User: Which surface of the target does this minibinder cover? The target is a helix-turn-helix type 11 domain-containing protein from a marine sediment metagenome.

Target sequence: MTAPCTEYSALRVVRKVLPTGWVTTREMASRTGLSDKNVRDSLWAMVSLHEATVRSVGKTRRYYWRRT

Starting binder: QLSERKLEIIFILFNIAKTLAKKQKIDLDDLFELVAKITSTVFRLVEQSKASPSELSKAAEKEFDEIADKMGPKLKKQAREIFRILFDVIKSL

Computed backbone of the complex, before any changes:
Amino acid sequence: MTAPCTEYSALRVVRKVLPTGWVTTREMASRTGLSDKNVRDSLWAMVSLHEATVRSVGKTRRYYWRRT
Amino acid sequence: QLSERKLEIIFILFNIAKTLAKKQKIDLDDLFELVAKITSTVFRLVEQSKASPSELSKAAEKEFDEIADKMGPKLKKQAREIFRILFDVIKSL
């Protein structure tokens, strides 16, 4: 396709790294070296494709992610 | 192929959601969750049944209503705008 961008390259990395155990967005950013923003966008895209599961915990609405 | 096209649609919708979240001061994760749930439902129906545009519209509307009932009135109005844009993009498939 005509428009490769950082969104696709970030998703590729996040797909490879996302574990089966629960992790936060910050933990994924640390593991991947990507910005929190790119990690978050990638994780929500994975949820859209049924590749990841998301949960929020507590009043802070901290999100936890894992490979589906 | 099909999964690349789904990703293109998803990221287009996420970019629209980012713009709307800034304008309306909405939590971006709320909008991304809405986009993710609607797209996952619609994409699944397209793969499984080759549903008509009318059937896809009904299924997408039902999913939107279930999610939006958990939102406040202000966020529901803004989510409706994103839903309309989302479905217009899907129809262009």

Reply: It covers a mostly helical face around the target's Trp44, Ala45, Ser48 and Leu49, bordered by Tyr8, Asp41, His50 and the strand residues Arg61 and Tyr63. The binder meets it with its first two helices. All structures and binding changes here are computed predictions, not measurements.

User: The first trial makes Glu33→Thr/Thr39→Ser in the binder's second helix. What happens?

Reply: Predicted affinity is lower, so the starting design remains the parent sequence. Thr33 still lies against the target's Trp44, and Ser39, like threonine, only grazes target Ser48. Elsewhere, binder Arg44 stops packing against target His50 and binder Lys18 nears the like-charged target Lys37. These shifts may outweigh a new salt bridge from binder Asp27 to target Arg61.

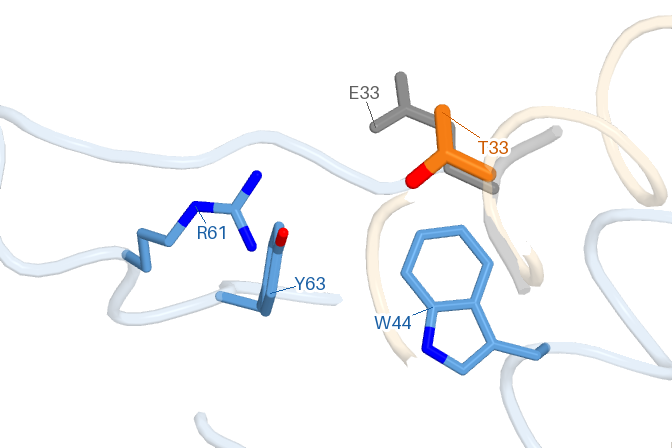
Glu33→Thr near target Trp44, Arg61 and Tyr63, with the old side chain gray, the new one orange and target residues blue. These views use one predicted model apiece and draw its polar contacts as dashes; some don't hold up in repeat predictions, and the text doesn't count them.

User: What about Ser3→Glu/Glu33→Gln?

Reply: This scores above the parent sequence and replaces it. In the first helix, Ser3 has no stable contact, whereas Glu3 forms a salt bridge with the target's Arg15, despite also approaching target Glu51. Gln33 preserves the packing against target Trp44. The new charge pair is a plausible cause, though neither replacement is tested alone.

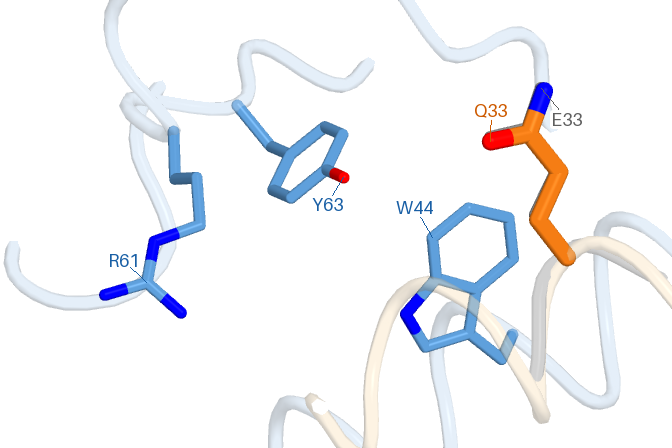
Glu33→Gln with target Trp44, Arg61 and Tyr63.

User: And Phe32→Leu/Arg84→Asp?

Reply: Predicted affinity is about the same, and the pair is not kept. Phe32 rests on the target's Asp41 and Trp44, while Leu32 rests on its Arg40 and Trp44, so an aromatic ring seems dispensable. Binder Asp29 loses its hydrogen bond to that tryptophan without an evident net cost. Position 84, in the fourth helix, makes no lasting contact either way.

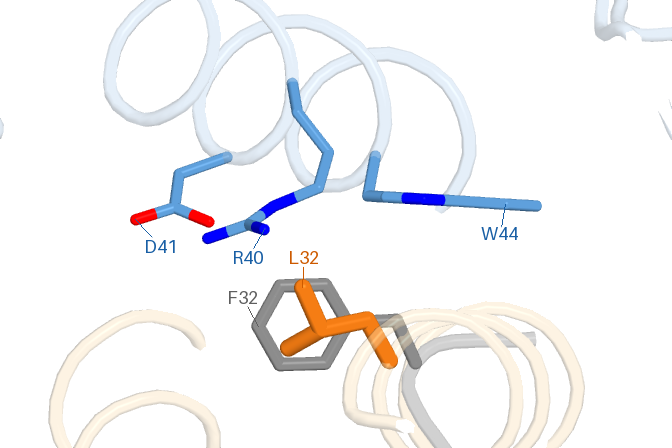
Phe32→Leu beside target Arg40, Asp41 and Trp44.

User: How does Asp29→Glu/Ala36→Tyr fare?

Reply: It scores far below the parent sequence and is dropped. In the parent, Asp29 hydrogen-bonds to the target's Trp44 and touches its Tyr63, while Ala36 fits against its Val47 and Ser48. The variant cannot be placed reliably on the target, so its contacts are unknown. Tyrosine may be too bulky for the alanine's space.

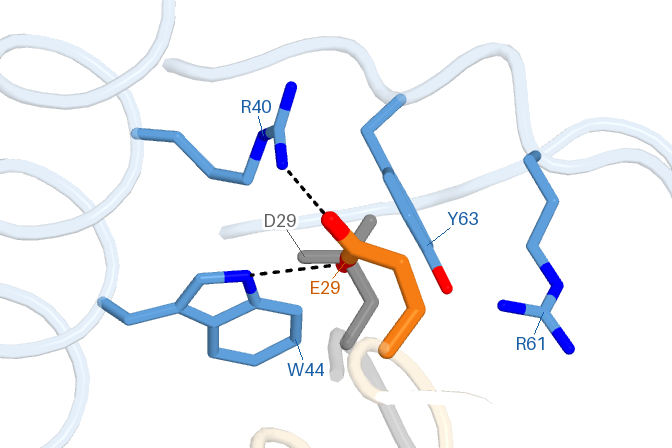
Asp29→Glu with target Arg40, Trp44, Arg61 and Tyr63.

User: What does Asp27→Tyr/Ala36→Gln do?

Reply: Predicted affinity is much lower, and the parent sequence stays. Tyr27, in a loop, leans on the target's Arg61, which aspartate only brushes. Gln36 touches target Trp44 as well as Val47 and Ser48. However, binder Leu7 comes away from target Tyr8, and binder Ser40 from target His50. The longer residue at 36 may wedge the surfaces apart.

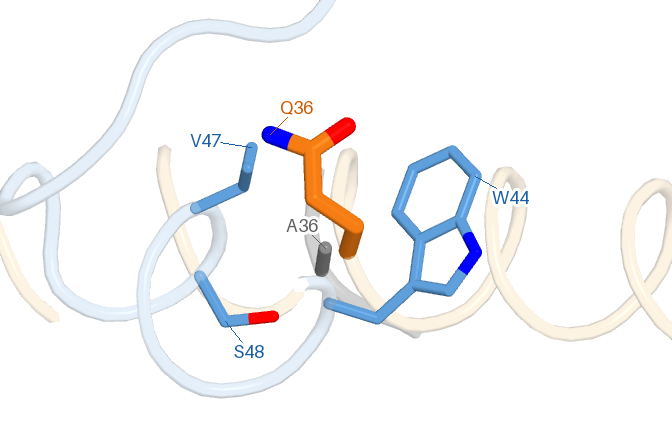
Ala36→Gln against target Trp44, Val47 and Ser48.

User: Next is Gln1→Ser/Ile16→Glu.

Reply: Predicted affinity is higher, making this the new parent sequence. Neither the terminal residue nor position 16 in the first helix holds a steady contact, before or after. Some packing against the target's Ala45, Ser48 and Leu49 even disappears, so the contacts do not explain the gain.

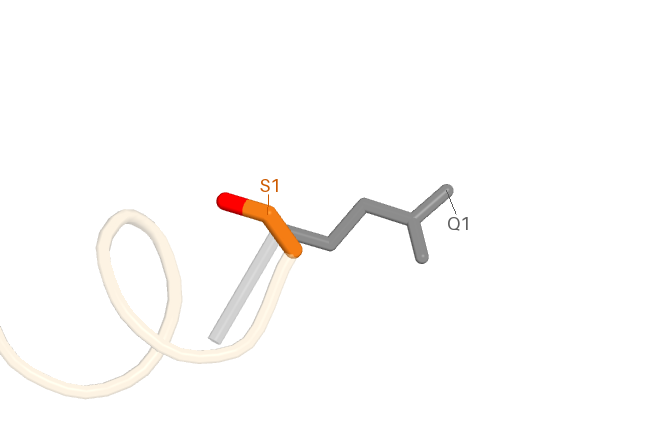
Gln1→Ser, with no target residue close enough to draw.

User: How about Glu8→Leu/Asp29→Val?

Reply: The variant scores far below the parent sequence and is discarded. Glu8, in the first helix, hydrogen-bonds to the backbone of the target's Met1, which Leu8 hardly reaches. Val29 keeps the contact with target Tyr63 but cannot accept a hydrogen bond from target Trp44. Binder Ala36 also leaves target Val47. Losing these polar links together may account for the drop.

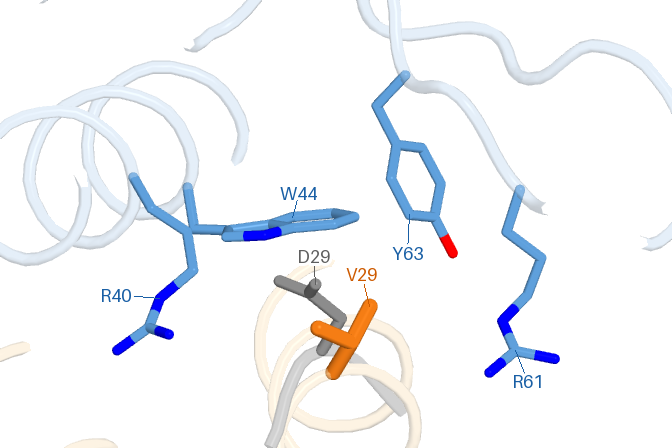
Asp29→Val near target Arg40, Trp44, Arg61 and Tyr63.

User: What happens with Gln33→Met alone?

Reply: Predicted affinity is essentially unchanged, so glutamine stays. Both side chains lie against the target's Trp44, suggesting that a flexible chain covers the ring adequately whether or not its tip is polar.

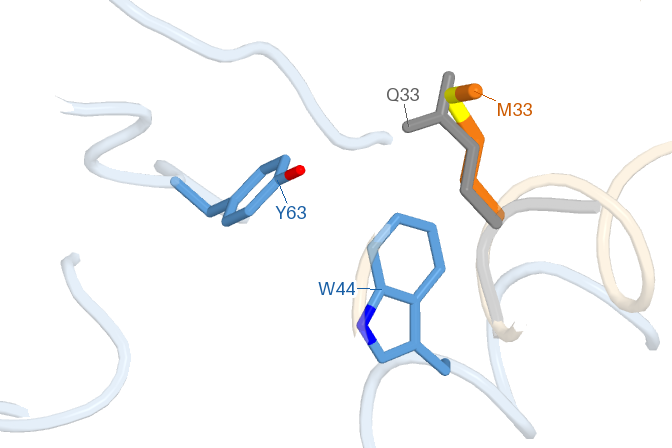
Gln33→Met beside target Trp44 and Tyr63.

User: And Ile10→Val/Asp30→Gln?

Reply: This pair scores below the parent sequence and is not adopted. Ile10, in the first helix, spans the target's Ala45, Ser48 and Leu49, but the shorter valine misses Leu49. Neutral Gln30 still touches target Arg61 without aspartate's salt bridge. Either loss could matter.

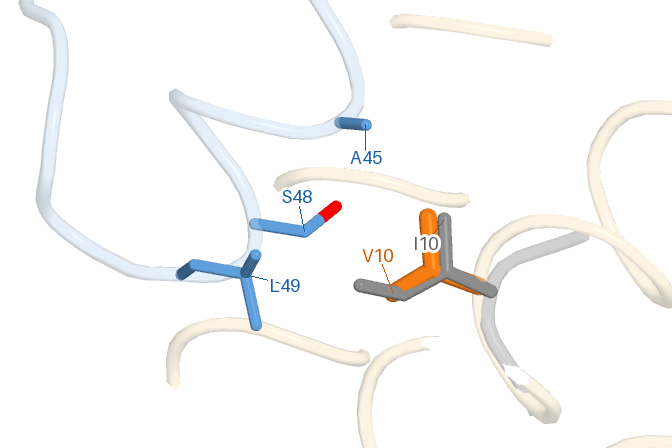
Ile10→Val with target Ala45, Ser48 and Leu49.

User: What comes of Lys18→Glu/Ala36→Leu?

Reply: Predicted affinity is far lower, and both replacements are dropped. In the parent sequence, Lys18 forms a salt bridge with the target's Asp41, and Ala36 nestles against its Trp44 and Val47. No dependable arrangement emerges for the variant. Glu18 would be expected to repel the aspartate, and leucine could crowd position 36, but this trial cannot separate the two effects.

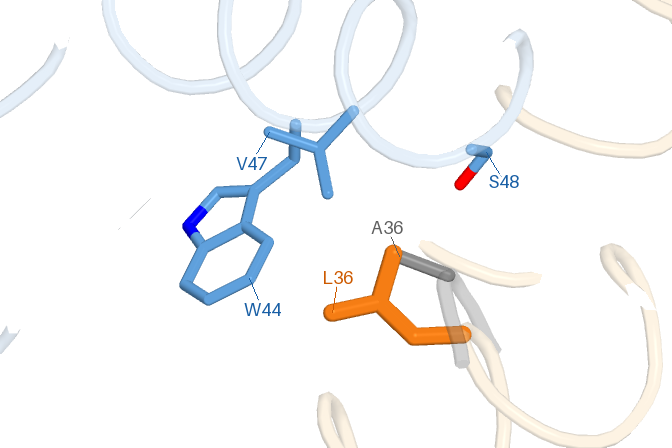
Ala36→Leu near target Trp44, Val47 and Ser48.

User: What is the effect of Glu4→Ala?

Reply: It scores about level with the parent sequence, which is retained. Glu4, early in the first helix, only skims the target's Tyr8, and alanine has no regular partner. That marginal contact appears to contribute little.

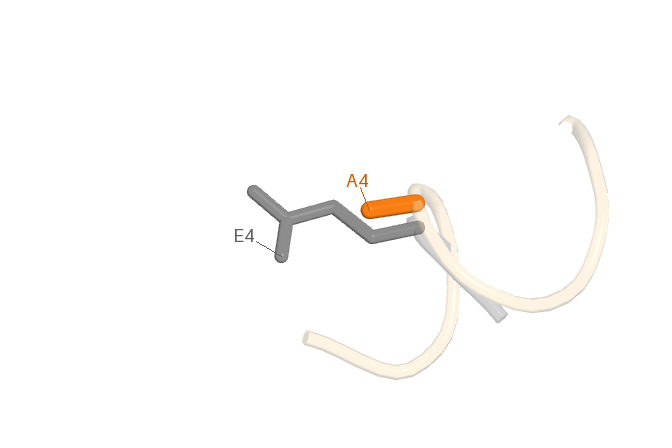
Glu4→Ala, with no target residue near enough to show.

User: And the binder's Arg44→Val?

Reply: Predicted affinity holds about steady, and arginine stays. From the second helix, it both packs against and hydrogen-bonds to His50 in a target loop. Valine keeps only the packing, so this hydrogen bond seems optional.

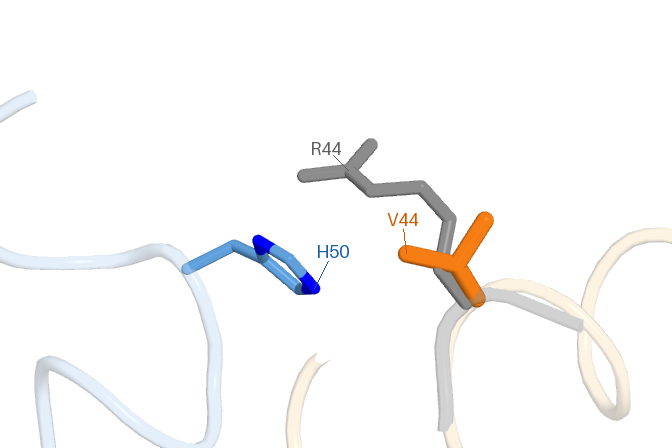
Binder Arg44→Val beside target His50.

User: How does Glu3→Asp/Asp29→Glu compare?

Reply: Its predicted affinity is lower, so the parent sequence stands. In this parent's model, Glu3 only grazes the target's Leu49, and Asp3 has no consistent contact. Glu29 keeps the hydrogen bond to target Trp44 and the contact with Tyr63, and also reaches target Arg40. With so little lost, the contacts offer no clear explanation.

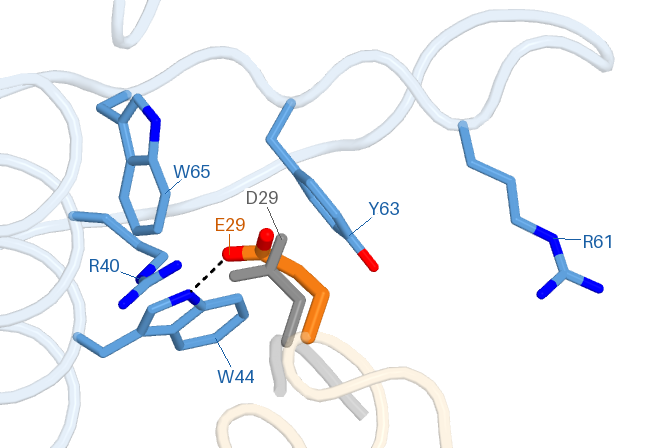
Asp29→Glu among target Arg40, Trp44, Arg61, Tyr63 and Trp65.

User: What about Leu28→Phe/Arg44→Glu?

Reply: That scores far below the parent sequence and is set aside. Phe28, in the second helix, presses on the target's Arg40, which leucine scarcely meets. Glu44 loses arginine's hydrogen bond and most of its contact with target His50. Binder Leu7, Phe32 and Phe43 also lose packing against target Tyr8, Asp41 and Leu49, respectively, suggesting that the whole binder shifts.

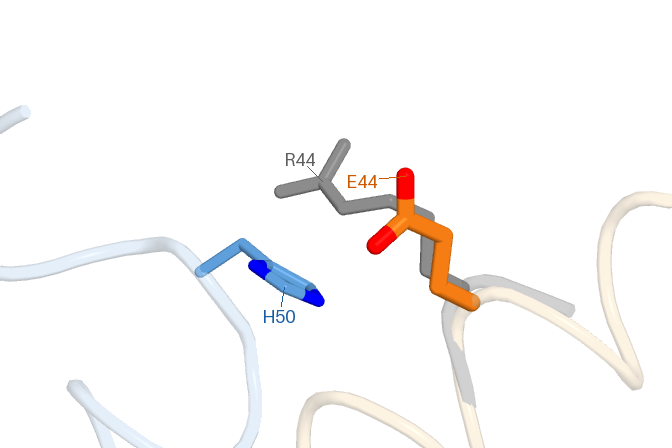
Binder Arg44→Glu near target His50.

User: What does Thr39→Leu do?

Reply: Predicted affinity is higher, and this becomes the parent sequence. Thr39 hydrogen-bonds to the target's Ser48 in the preceding parent, whereas Leu39 packs against it, and binder Ala36 regains contact with the same serine. The gain belongs to this single replacement, probably because leucine fills the space more snugly.

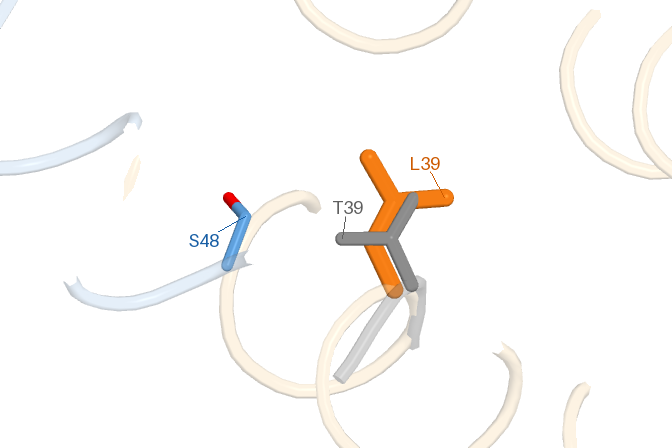
Thr39→Leu against target Ser48.

User: And Asp30→Glu/Arg44→Glu?

Reply: It scores roughly even with the parent sequence and is not carried forward. Glu30 maintains the salt bridge to the target's Arg61, and Glu44, like arginine, packs against and hydrogen-bonds to target His50. This tolerance hints that Phe28 drives the earlier drop with Leu28→Phe/Arg44→Glu, although the parent sequences differ.

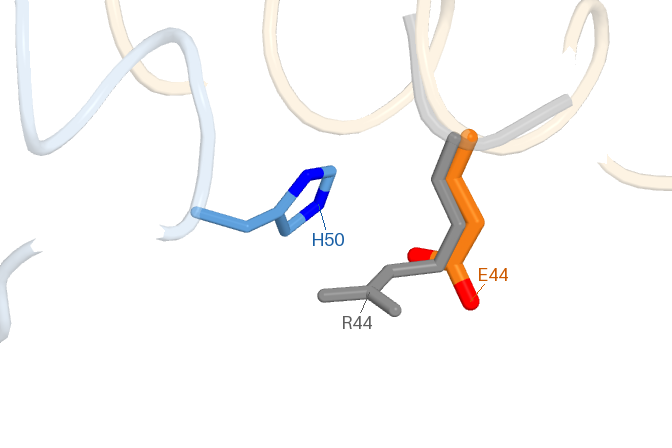
Binder Arg44→Glu with target His50.

User: Which design is best overall, and what does this target want from a binder?

Reply: The best carries Gln1→Ser/Ser3→Glu/Ile16→Glu/Glu33→Gln/Thr39→Leu. Its predicted affinity is far higher than the starting design's, and its interface is modelled with confidence.

Final sequence: SLEERKLEIIFILFNEAKTLAKKQKIDLDDLFQLVAKILSTVFRLVEQSKASPSELSKAAEKEFDEIADKMGPKLKKQAREIFRILFDVIKSL

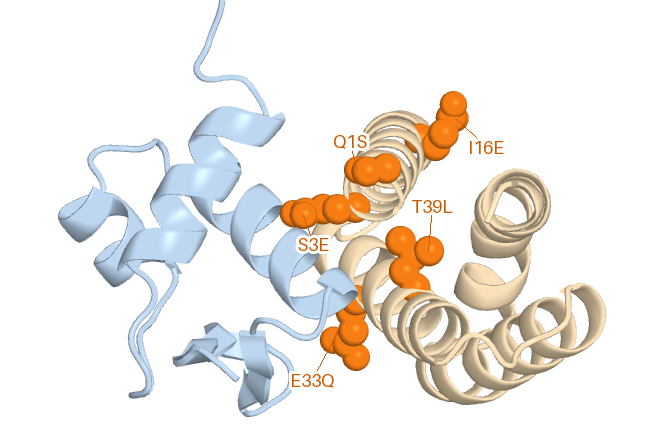
The whole final complex, with the target pale blue, the binder pale orange and side chains that differ from the start as orange spheres.

The predictions favor close nonpolar packing over the target's stretch from Trp44 to Leu49. The binder supplies it through Ile10, Phe14, Phe43, phenylalanine or leucine at 32, a small Ala36, and Leu39, the only gain traced to one replacement. Glutamine or methionine suits position 33, while binder Leu7 and Phe11 cover target Tyr8.

Around that core, they favor complementary polar partners: binder Glu3 for target Arg15, Lys18 for target Asp41, Asp29 for target Trp44, and either acidic residue at 30 for target Arg61. Binder Ser40 and Arg44 meet target His50, though position 44 tolerates change, as does position 4.

The predictions chiefly discourage enlarging binder Ala36, since every such variant scores far below its parent sequence. They also caution against added bulk at 28, shortening Ile10, reversing the charge at 18, neutralizing 30, and nonpolar residues at 8 and 29. Each of these warnings rests on paired replacements, so the individual causes remain inferences.